The binder, a nanobody, covered a mostly helical patch on a DUF1868 domain-containing protein from Enterocloster, where a tryptophan and a valine lay among polar and charged side chains. All structures and binding effects described here were computed, not measured in a laboratory.

Target sequence: MEQRIETKNIGRKFNPDGSVRFFPGNTVISKLHEDSEIYPLISRISRSFREVQGSKYAFLPEHSFHMTVIQGVCDEDRKAELWSRHLSLETPLEETDVFFEQQFSRAKPLGQVKMVFDRVDTERDIIIVRFGPAAETDRKRMEEYRSELSELLGIRFPDHDSYGFHVSVAYKLWKLEPEEETAVEQVRDQWNETCSVSRPSFLLPQPELTFFENMFEFRSQRFKR

Starting nanobody: EVQLVESGGGLVQPGRSLTLSCAASGFTSSKKLMGWYRQAPGKQRELVAAIDDLLIIYADSVKGRFTISRDNAKNSIYLQMNSLRPEDTALYYCARIRRGLSGRLGAVWGQGTQVTVSS

Here is the predicted structure of the unmutated complex.
């Protein structure tokens, strides 16, 4: 009988069976809708990993695919470096939602930003597809937008200047056996090889302030918390 | 030893068709990223099409006109080129494309087959 060893994703974002836990917060994201240029690729990547290792990961629903532009706050992460400097660490989450909604409405819309595939990454107990700005003008536009939102929301996480843009696909729940790890790495490496040739890209959808209570759904309307 | 042998090039009039073939030996091509590149005089070698078991990739300039395919039993790939234009004139190379440990793309190349599209 094989014994499974938990990752840190169990007990915080997920139950052992892969169902979501209550994990509330807010975040600024670009949603990847079904008609997005990149959605079929992300869906195909997700499916290929599920085919080789479906039971030790919690795969995110395809309708939840998104790219975080700047984080908001998580109710469980009430530390100064992960919170708004405009708000007390004791501020109820519902009040942070109202404040951020008001501040976000003051931001100038993001101009057109093109993102290009960087790599599939399976480290840190998550499968993600990394993207970067396609050109210097895209990078500058994103930096300025994030800087404006950082000031408006009062958010500046330790990785603000080095933030790696990505789309999350699946969270690892259980440590893999060596042969399982090899199978996952082979899928990762093949996608990286193929996509280094095709260099998929997309126009980043206009970011939205969103609210969540778990990792499967990000809503544009506030919750009553 | 890995070898790629192209065939099927030639001189054709605009609007006509050609099929290029690439026979691979020294490795099994069925799950590898295989492709066609072309190089016109004075220009950089450019991707035309690539295929593996994940995706089929086409350059924008050839979409709808060219079709890449493979025959695993013959360990071969093909490029069907329809509606040929003078700007398709180039030396066409078959390639086994690899991403190295450094993350850089490299390839094993065939010797090339000339396609000339002229009135």
């Amino acid at each position: 009988m094989e014994q499974r060893i938990e990752t840190k994703n169990i007990g915080r974002k997920f139950n052992p069976d892969g169902s979501v836990r209550f994990f509330p917060g807010n975040t600024v994201i670009s949603k990847l809708h079904e008609d997005s240029e990149i959605y079929p690729l992300i869906s195909r990547i997700s499916r290929s990993f599920r085919e080789v290792q479906g039971s030790k990961y919690a795969f995110l629903p395809e309708h939840s695919f998104h790219m975080t532009v700047i984080q908001g706050v998580c109710d469980e992460d009430r530390k100064a470096e992960l919170w708004s400097r405009h708000l007390s660490l004791e501020t109820p989450l519902e009040e942070t939602d109202v404040f951020f909604e008001q501040q976000f409405s003051r931001a100038k819309p993001l101009g057109q930003v093109k993102m290009v595939f960087d790599r599939v990454d399976t480290e840190r107990d998550i499968i993600i597809v990394r993207f970067g700005p396609a050109a210097e003008t895209d990078r500058k536009r994103m930096e300025e937008y994030r800087s404006e939102l950082s000031e408006l929301l009062g958010i500046r996480f330790p990785d603000h200047d080095s933030y790696g843009f990505h789309v999350s696909v699946a969270y690892k729940l259980w440590k893999l056996e060596p042969e399982e790890e090899t199978a996952v790495e082979q899928v990762r490496d093949q996608w990286n090889e193929t996509c280094s040739v095709s260099r998929p890209s997309f126009l980043l959808p206009q970011p939205e302030l969103t609210f969540f209570e778990n990792m499967f759904e990000f809503r544009s309307q506030r919750f009553k918390r | 030893e890995v070898q790629l042998v192209e065939s099927g090039g030639g001189l054709v009039q605009p609007g006509r068709s050609l099929t290029l073939s690439c026979a691979a030996s020294g490795f099994t091509s069925s799950k590898k990223l295989m492709g066609w590149y072309r190089q016109a005089p004075g220009k950089q070698r450019e991707l035309v099409a690539a295929i593996d078991d994940l995706l089929i990739i086409y350059a924008d300039s050839v979409k709808g006109r060219f079709t890449i395919s493979r025959d695993n039993a013959k360990n071969s790939i093909y490029l069907q080129m329809n509606s040929l234009r003078p700007e398709d004139t180039a030396l066409y190379y078959c390639a086994r494309i690899r991403r190295g440990l450094s993350g850089r793309l490299g390839a094993v190349w065939g010797q090339g087959t000339q396609v000339t599209v002229s009135s």

Residues were numbered sequentially along each chain, not by an antibody scheme. The patch comprised target residues Gln190 to Ser198, together with nearby Leu41 and Arg44. Each candidate was made from, and compared with, the best design so far, termed the baseline. All mutations were in the binder.

## Candidate 1: Leu55Met

Leu55Met in CDR2 improved predicted binding and was carried forward. Leucine had rested against target Trp191 and Thr194, whereas methionine kept only the Thr194 contact, and binder Leu33 no longer reached that threonine. These losses did not explain the gain, although a flexible, unbranched side chain may have fitted with less strain.

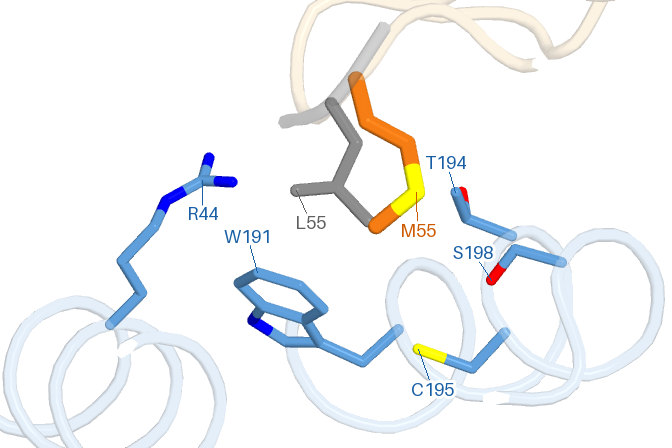
Leu55Met near target Trp191 and Thr194, with the old side chain in gray, the new one in orange and target residues in blue. Throughout, dashed lines are the polar contacts of just the one model drawn; the description keeps to bonds found in a majority of the models.

## Candidate 2: Arg99Leu

Predicted affinity fell sharply with Arg99Leu in CDR3, and the baseline was retained. Arginine had lain against target Asn192 and Glu193, making a backbone hydrogen bond to the latter. The variant could not be placed reliably on the target, so the cause remained unresolved.

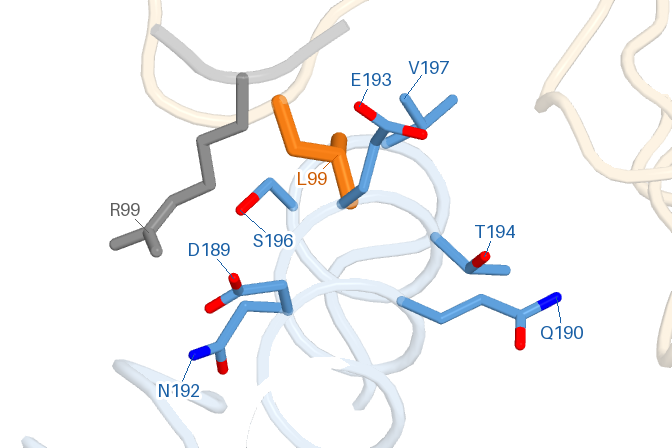
Arg99Leu superimposed on the baseline pose, near target Asn192, Glu193 and Ser196.

## Candidate 3: Asp52Leu

The CDR2 mutation Asp52Leu was computed to be highly unfavorable and was dropped. Aspartate had sat against target Thr194 and hydrogen-bonded to it. No dependable binding mode emerged with leucine, whose side chain cannot accept a hydrogen bond, suggesting that the polar pairing helped position the loop.

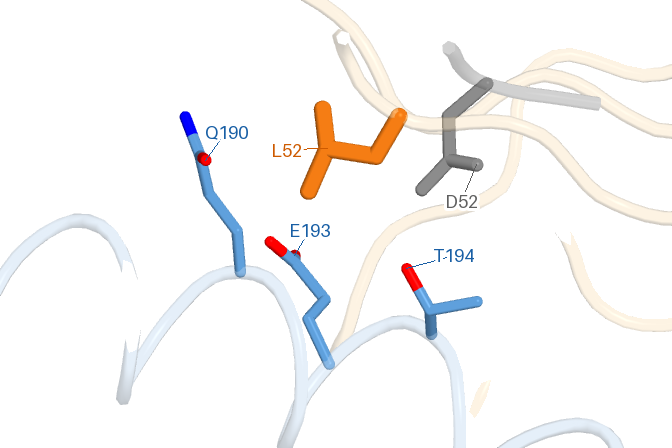
Asp52Leu with target Gln190, Glu193 and Thr194.

## Candidate 4: Ala107Tyr

Ala107Tyr in CDR3 was predicted to stabilize the complex and joined Met55 in the baseline. Neither side chain touched the target consistently. Elsewhere, binder Leu47 and Ile97 gained contact with target Val197, while binder Arg96 lost a salt bridge to target Glu193. The benefit was presumably indirect, with the larger ring perhaps adjusting how CDR3 sat.

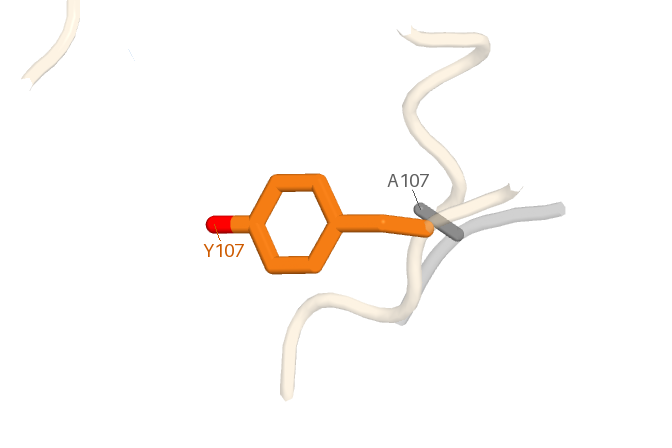
Ala107Tyr, with no target residue near enough to be drawn.

## Candidate 5: Lys31Arg

With Lys31Arg in CDR1, predicted binding was essentially unchanged, and lysine stayed. Both residues only grazed target Gln190, so exchanging one long, positive side chain for another probably altered little at this edge of the interface.

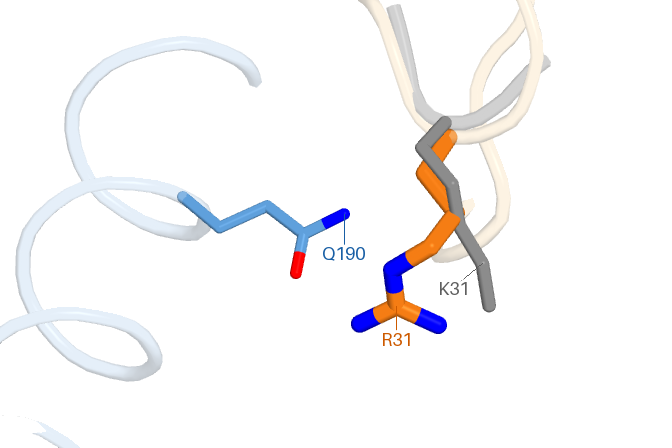
Lys31Arg beside target Gln190.

## Candidate 6: Ala50Phe, Leu54Val, Arg99Tyr

Combining Ala50Phe and Leu54Val in CDR2 with Arg99Tyr in CDR3 greatly reduced predicted binding, and none was kept. In the baseline, Ala50 had just reached target Val197. Leu54 had covered target Gln190, Trp191 and Thr194 and made a backbone hydrogen bond to target Arg44, while Arg99 had engaged target Asn192, Glu193 and Ser196. The variant had no reliable placement. Two added rings may have crowded the helix, but the loss could not be assigned to one mutation.

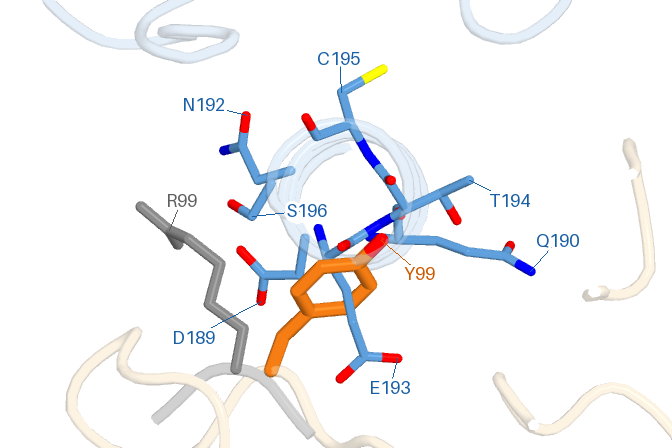
Arg99Tyr overlaid on the baseline pose, with target Asn192, Glu193 and Ser196.

## Candidate 7: Lys31Ser, Asp53Thr, Met55Thr

Lys31Ser in CDR1, with Asp53Thr and Met55Thr in CDR2, decreased predicted affinity substantially, leaving the baseline in place. Ser31 still brushed target Gln190, and Thr53 preserved the hydrogen bond to it. Thr55 stayed against target Thr194 and gained a hydrogen bond to target Arg44, but lacked the contact with target Trp191 that methionine made in this baseline.

Binder Ile57 gained contact with target Thr194, and binder Arg99 hydrogen-bonded to the backbone of target Asp118. Meanwhile, binder Leu33 and Asp52 lost their packing against target Val197 and Thr194, respectively. The new hydrogen bonds apparently did not compensate for lost packing, though the individual mutations were not separated.

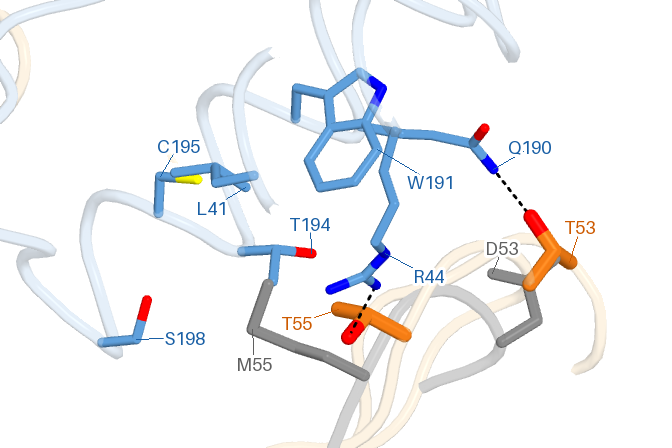
Met55Thr and Asp53Thr near target Arg44, Gln190, Trp191 and Thr194.

## Candidate 8: Ala50Ile

Ala50Ile in CDR2 was predicted to destabilize the complex severely and was discarded. Alanine had made only glancing contact with target Val197, and the bound position of the isoleucine variant was uncertain. A light contact need not mean spare room, and the branched side chain was probably too bulky.

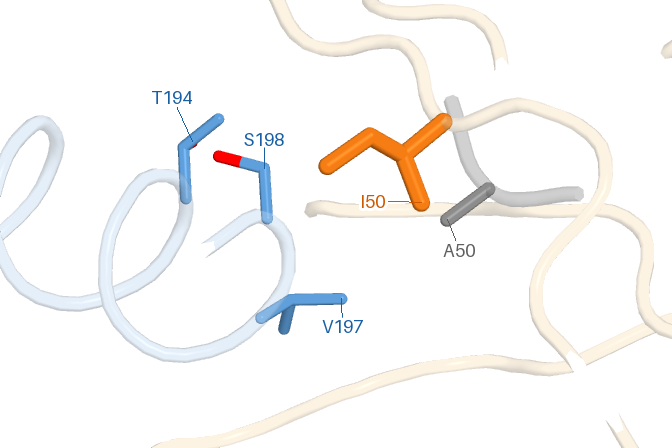
Ala50Ile with target Thr194, Val197 and Ser198.

## Candidate 9: Ala50Tyr

At the same position, Ala50Tyr caused a steep fall in predicted affinity, so alanine remained. With a ring replacing the methyl group beside target Val197, no convincing complex was obtained. This agreed with the isoleucine and phenylalanine variants and suggested a tight space suited to a small residue.

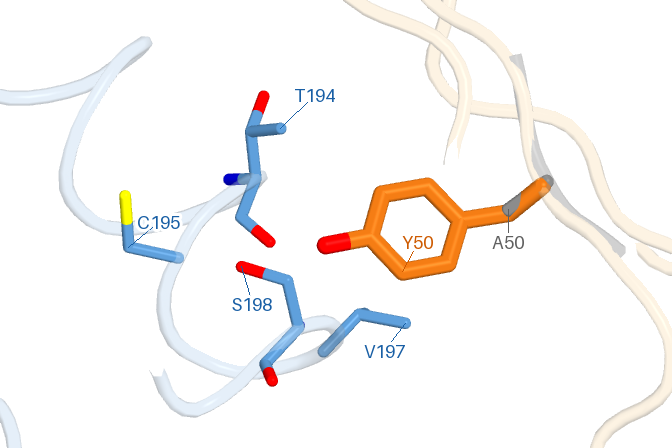
Ala50Tyr superimposed on the baseline pose, near target Thr194, Val197 and Ser198.

## Candidate 10: Met55Pro, Ile57Phe, Leu105Phe

Met55Pro and Ile57Phe in CDR2, together with Leu105Phe in CDR3, were computed to be strongly unfavorable and were not adopted. Met55 had contacted target Trp191 and Thr194, Ile57 target Val197 and Ser198, and Leu105 target Ser196 and Val197. The variant could not be positioned with confidence. Proline may have distorted the loop, or the rings may have crowded the target valine, but these possibilities could not be distinguished.

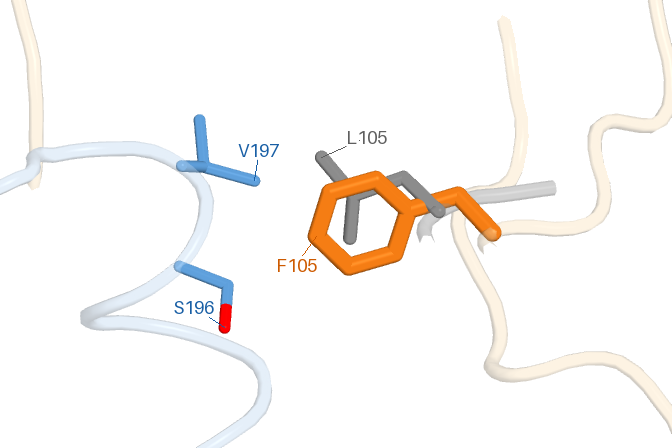
Leu105Phe overlaid on the baseline pose, beside target Ser196 and Val197.

## Candidate 11: Met55Val

Met55Val in CDR2 reduced predicted binding markedly, and methionine was retained. Valine still touched target Trp191 and Thr194, although binder Asp52 lost its packing against the threonine, as it had in the candidate containing Thr55. Valine and threonine are both short and branch next to the backbone, a shape that may have shifted CDR2 on the helix.

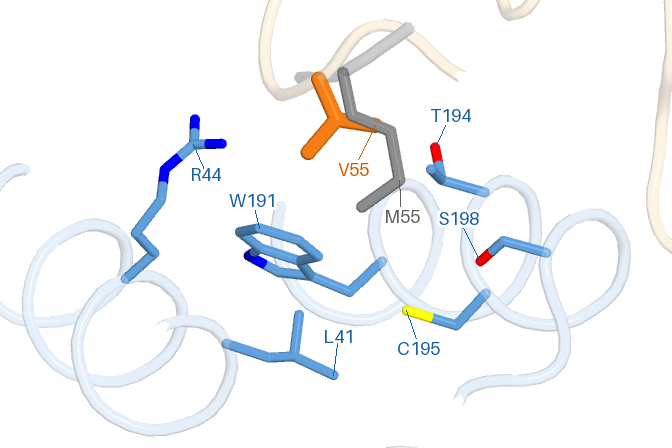
Met55Val near target Arg44, Trp191 and Thr194.

## Candidate 12: Ile97His

Predicted affinity decreased greatly with Ile97His in CDR3, which was set aside. Isoleucine had made a hydrophobic contact with target Val197, whereas the histidine variant gave no trustworthy bound arrangement. A polar imidazole ring was probably a poor partner for the methyl groups of valine.

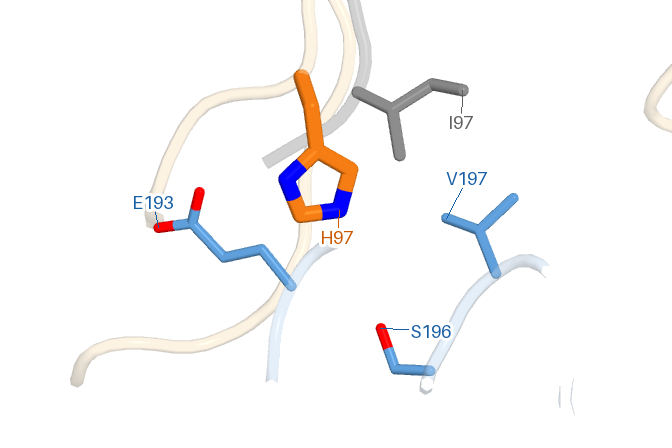
Ile97His with target Glu193, Ser196 and Val197.

## Candidate 13: Leu54Ile

Leu54Ile in CDR2 was computed to be unfavorable, and leucine stayed. Both isomers made the backbone hydrogen bond to target Arg44 and lay against target Gln190, Trp191 and Thr194. The contacts therefore did not account for the difference, which may have reflected a subtler effect of branching.

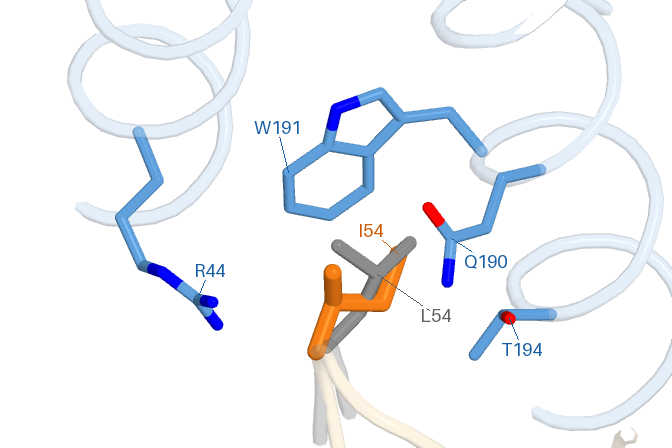
Leu54Ile among target Arg44, Gln190, Trp191 and Thr194.

## Candidate 14: Thr28Ile, Arg99Leu, Leu101Lys

When Thr28Ile in CDR1 was combined with Arg99Leu and Leu101Lys in CDR3, predicted affinity rose, and all three entered the baseline. Positions 28 and 101 had no persistent target contact before or after. Leu99 lost the hydrogen bond that arginine had made to target Ser196, but kept the packing against target Asn192 and Glu193 and the backbone hydrogen bond to the latter.

Binder Lys31 now settled against target Gln190 with a backbone hydrogen bond, and binder Arg96 regained its salt bridge to target Glu193. Binder Ile97 and Leu105 lost contact with target Val197 and Ser196, respectively. Because Arg99Leu alone had sharply reduced predicted binding before Tyr107 was present, its effect appeared to depend on the surrounding sequence. No single mutation could be credited.

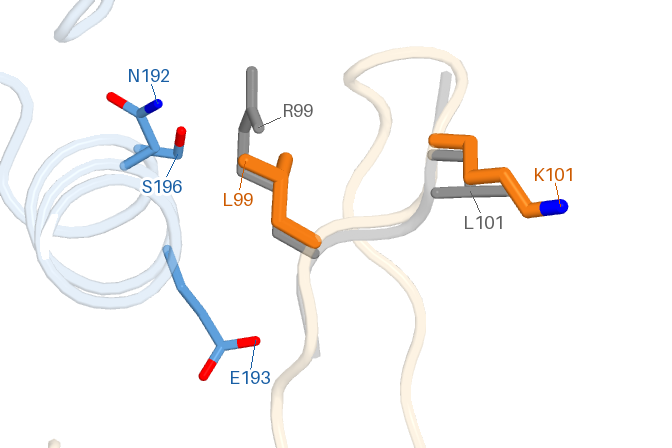
Arg99Leu and Leu101Lys with target Asn192, Glu193 and Ser196.

## Candidate 15: Ile57Glu

Ile57Glu in CDR2 was predicted to destabilize the complex considerably and was rejected. Isoleucine had spanned target Val197 and Ser198, but glutamate reached only the serine, and binder framework residue Leu47 also lost contact with the valine. A carboxylate, which is costly to remove from water, probably disrupted this hydrophobic cluster.

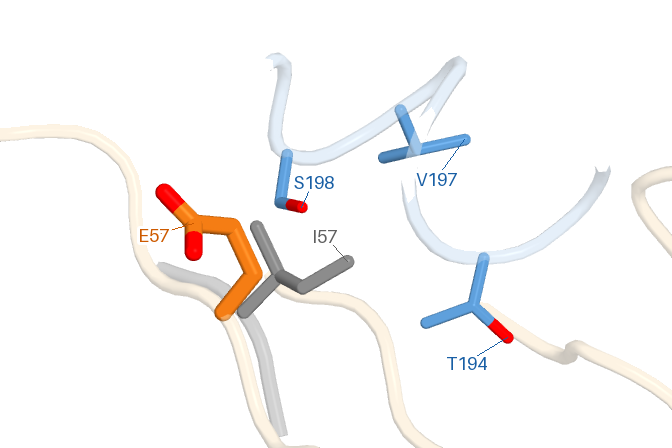
Ile57Glu near target Thr194, Val197 and Ser198.

## Candidate 16: Lys31Arg

On the updated baseline, Lys31Arg again left predicted binding about the same and was not kept. Either CDR1 residue rested against target Gln190 and formed a backbone hydrogen bond to it, consistent with the two side chains being interchangeable here.

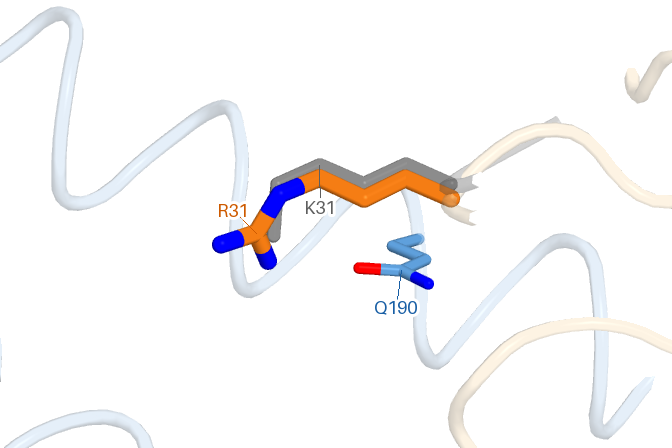
Lys31Arg with target Gln190.

## Final design and target preferences

Candidate 14 was the best design overall, carrying Thr28Ile, Leu55Met, Arg99Leu, Leu101Lys and Ala107Tyr. Its predicted binding was greatly improved over the start, and its interface was modelled with confidence.

Final nanobody: EVQLVESGGGLVQPGRSLTLSCAASGFISSKKLMGWYRQAPGKQRELVAAIDDLMIIYADSVKGRFTISRDNAKNSIYLQMNSLRPEDTALYYCARIRLGKSGRLGYVWGQGTQVTVSS

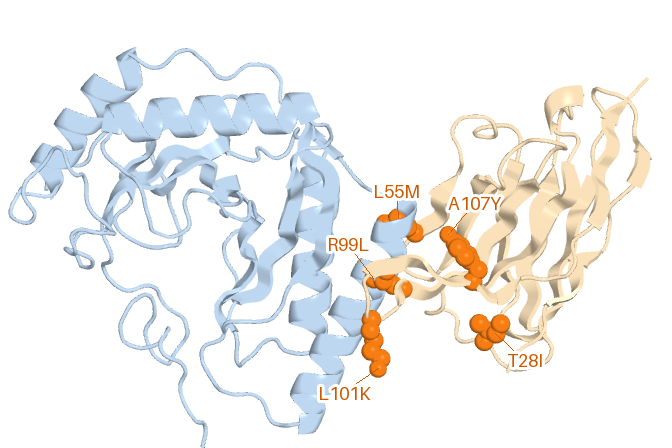
The whole final complex, with the target in pale blue, the binder in pale orange and side chains that differ from the start as orange spheres.

The predictions favored aliphatic side chains around target Val197, supplied by binder Leu33, Leu47, Ile57 and Leu105, with a small alanine at position 50 and isoleucine at 97. Near target Trp191 and Thr194, they favored leucine at binder position 54 and a long, flexible methionine at 55. Polar contacts completed the interface: binder Asp52 with target Thr194, binder Asp53 with target Gln190, and binder Arg96 with target Glu193, plus backbone hydrogen bonds at binder positions 31, 54 and 99. Position 31 accepted lysine or arginine, leucine suited 99 only alongside other mutations, and Tyr107 helped without steady target contact.

The predictions disfavored bulk at binder position 50, leucine in place of Asp52, branching next to the backbone at 54 or 55, a negative charge at 57 and histidine at 97.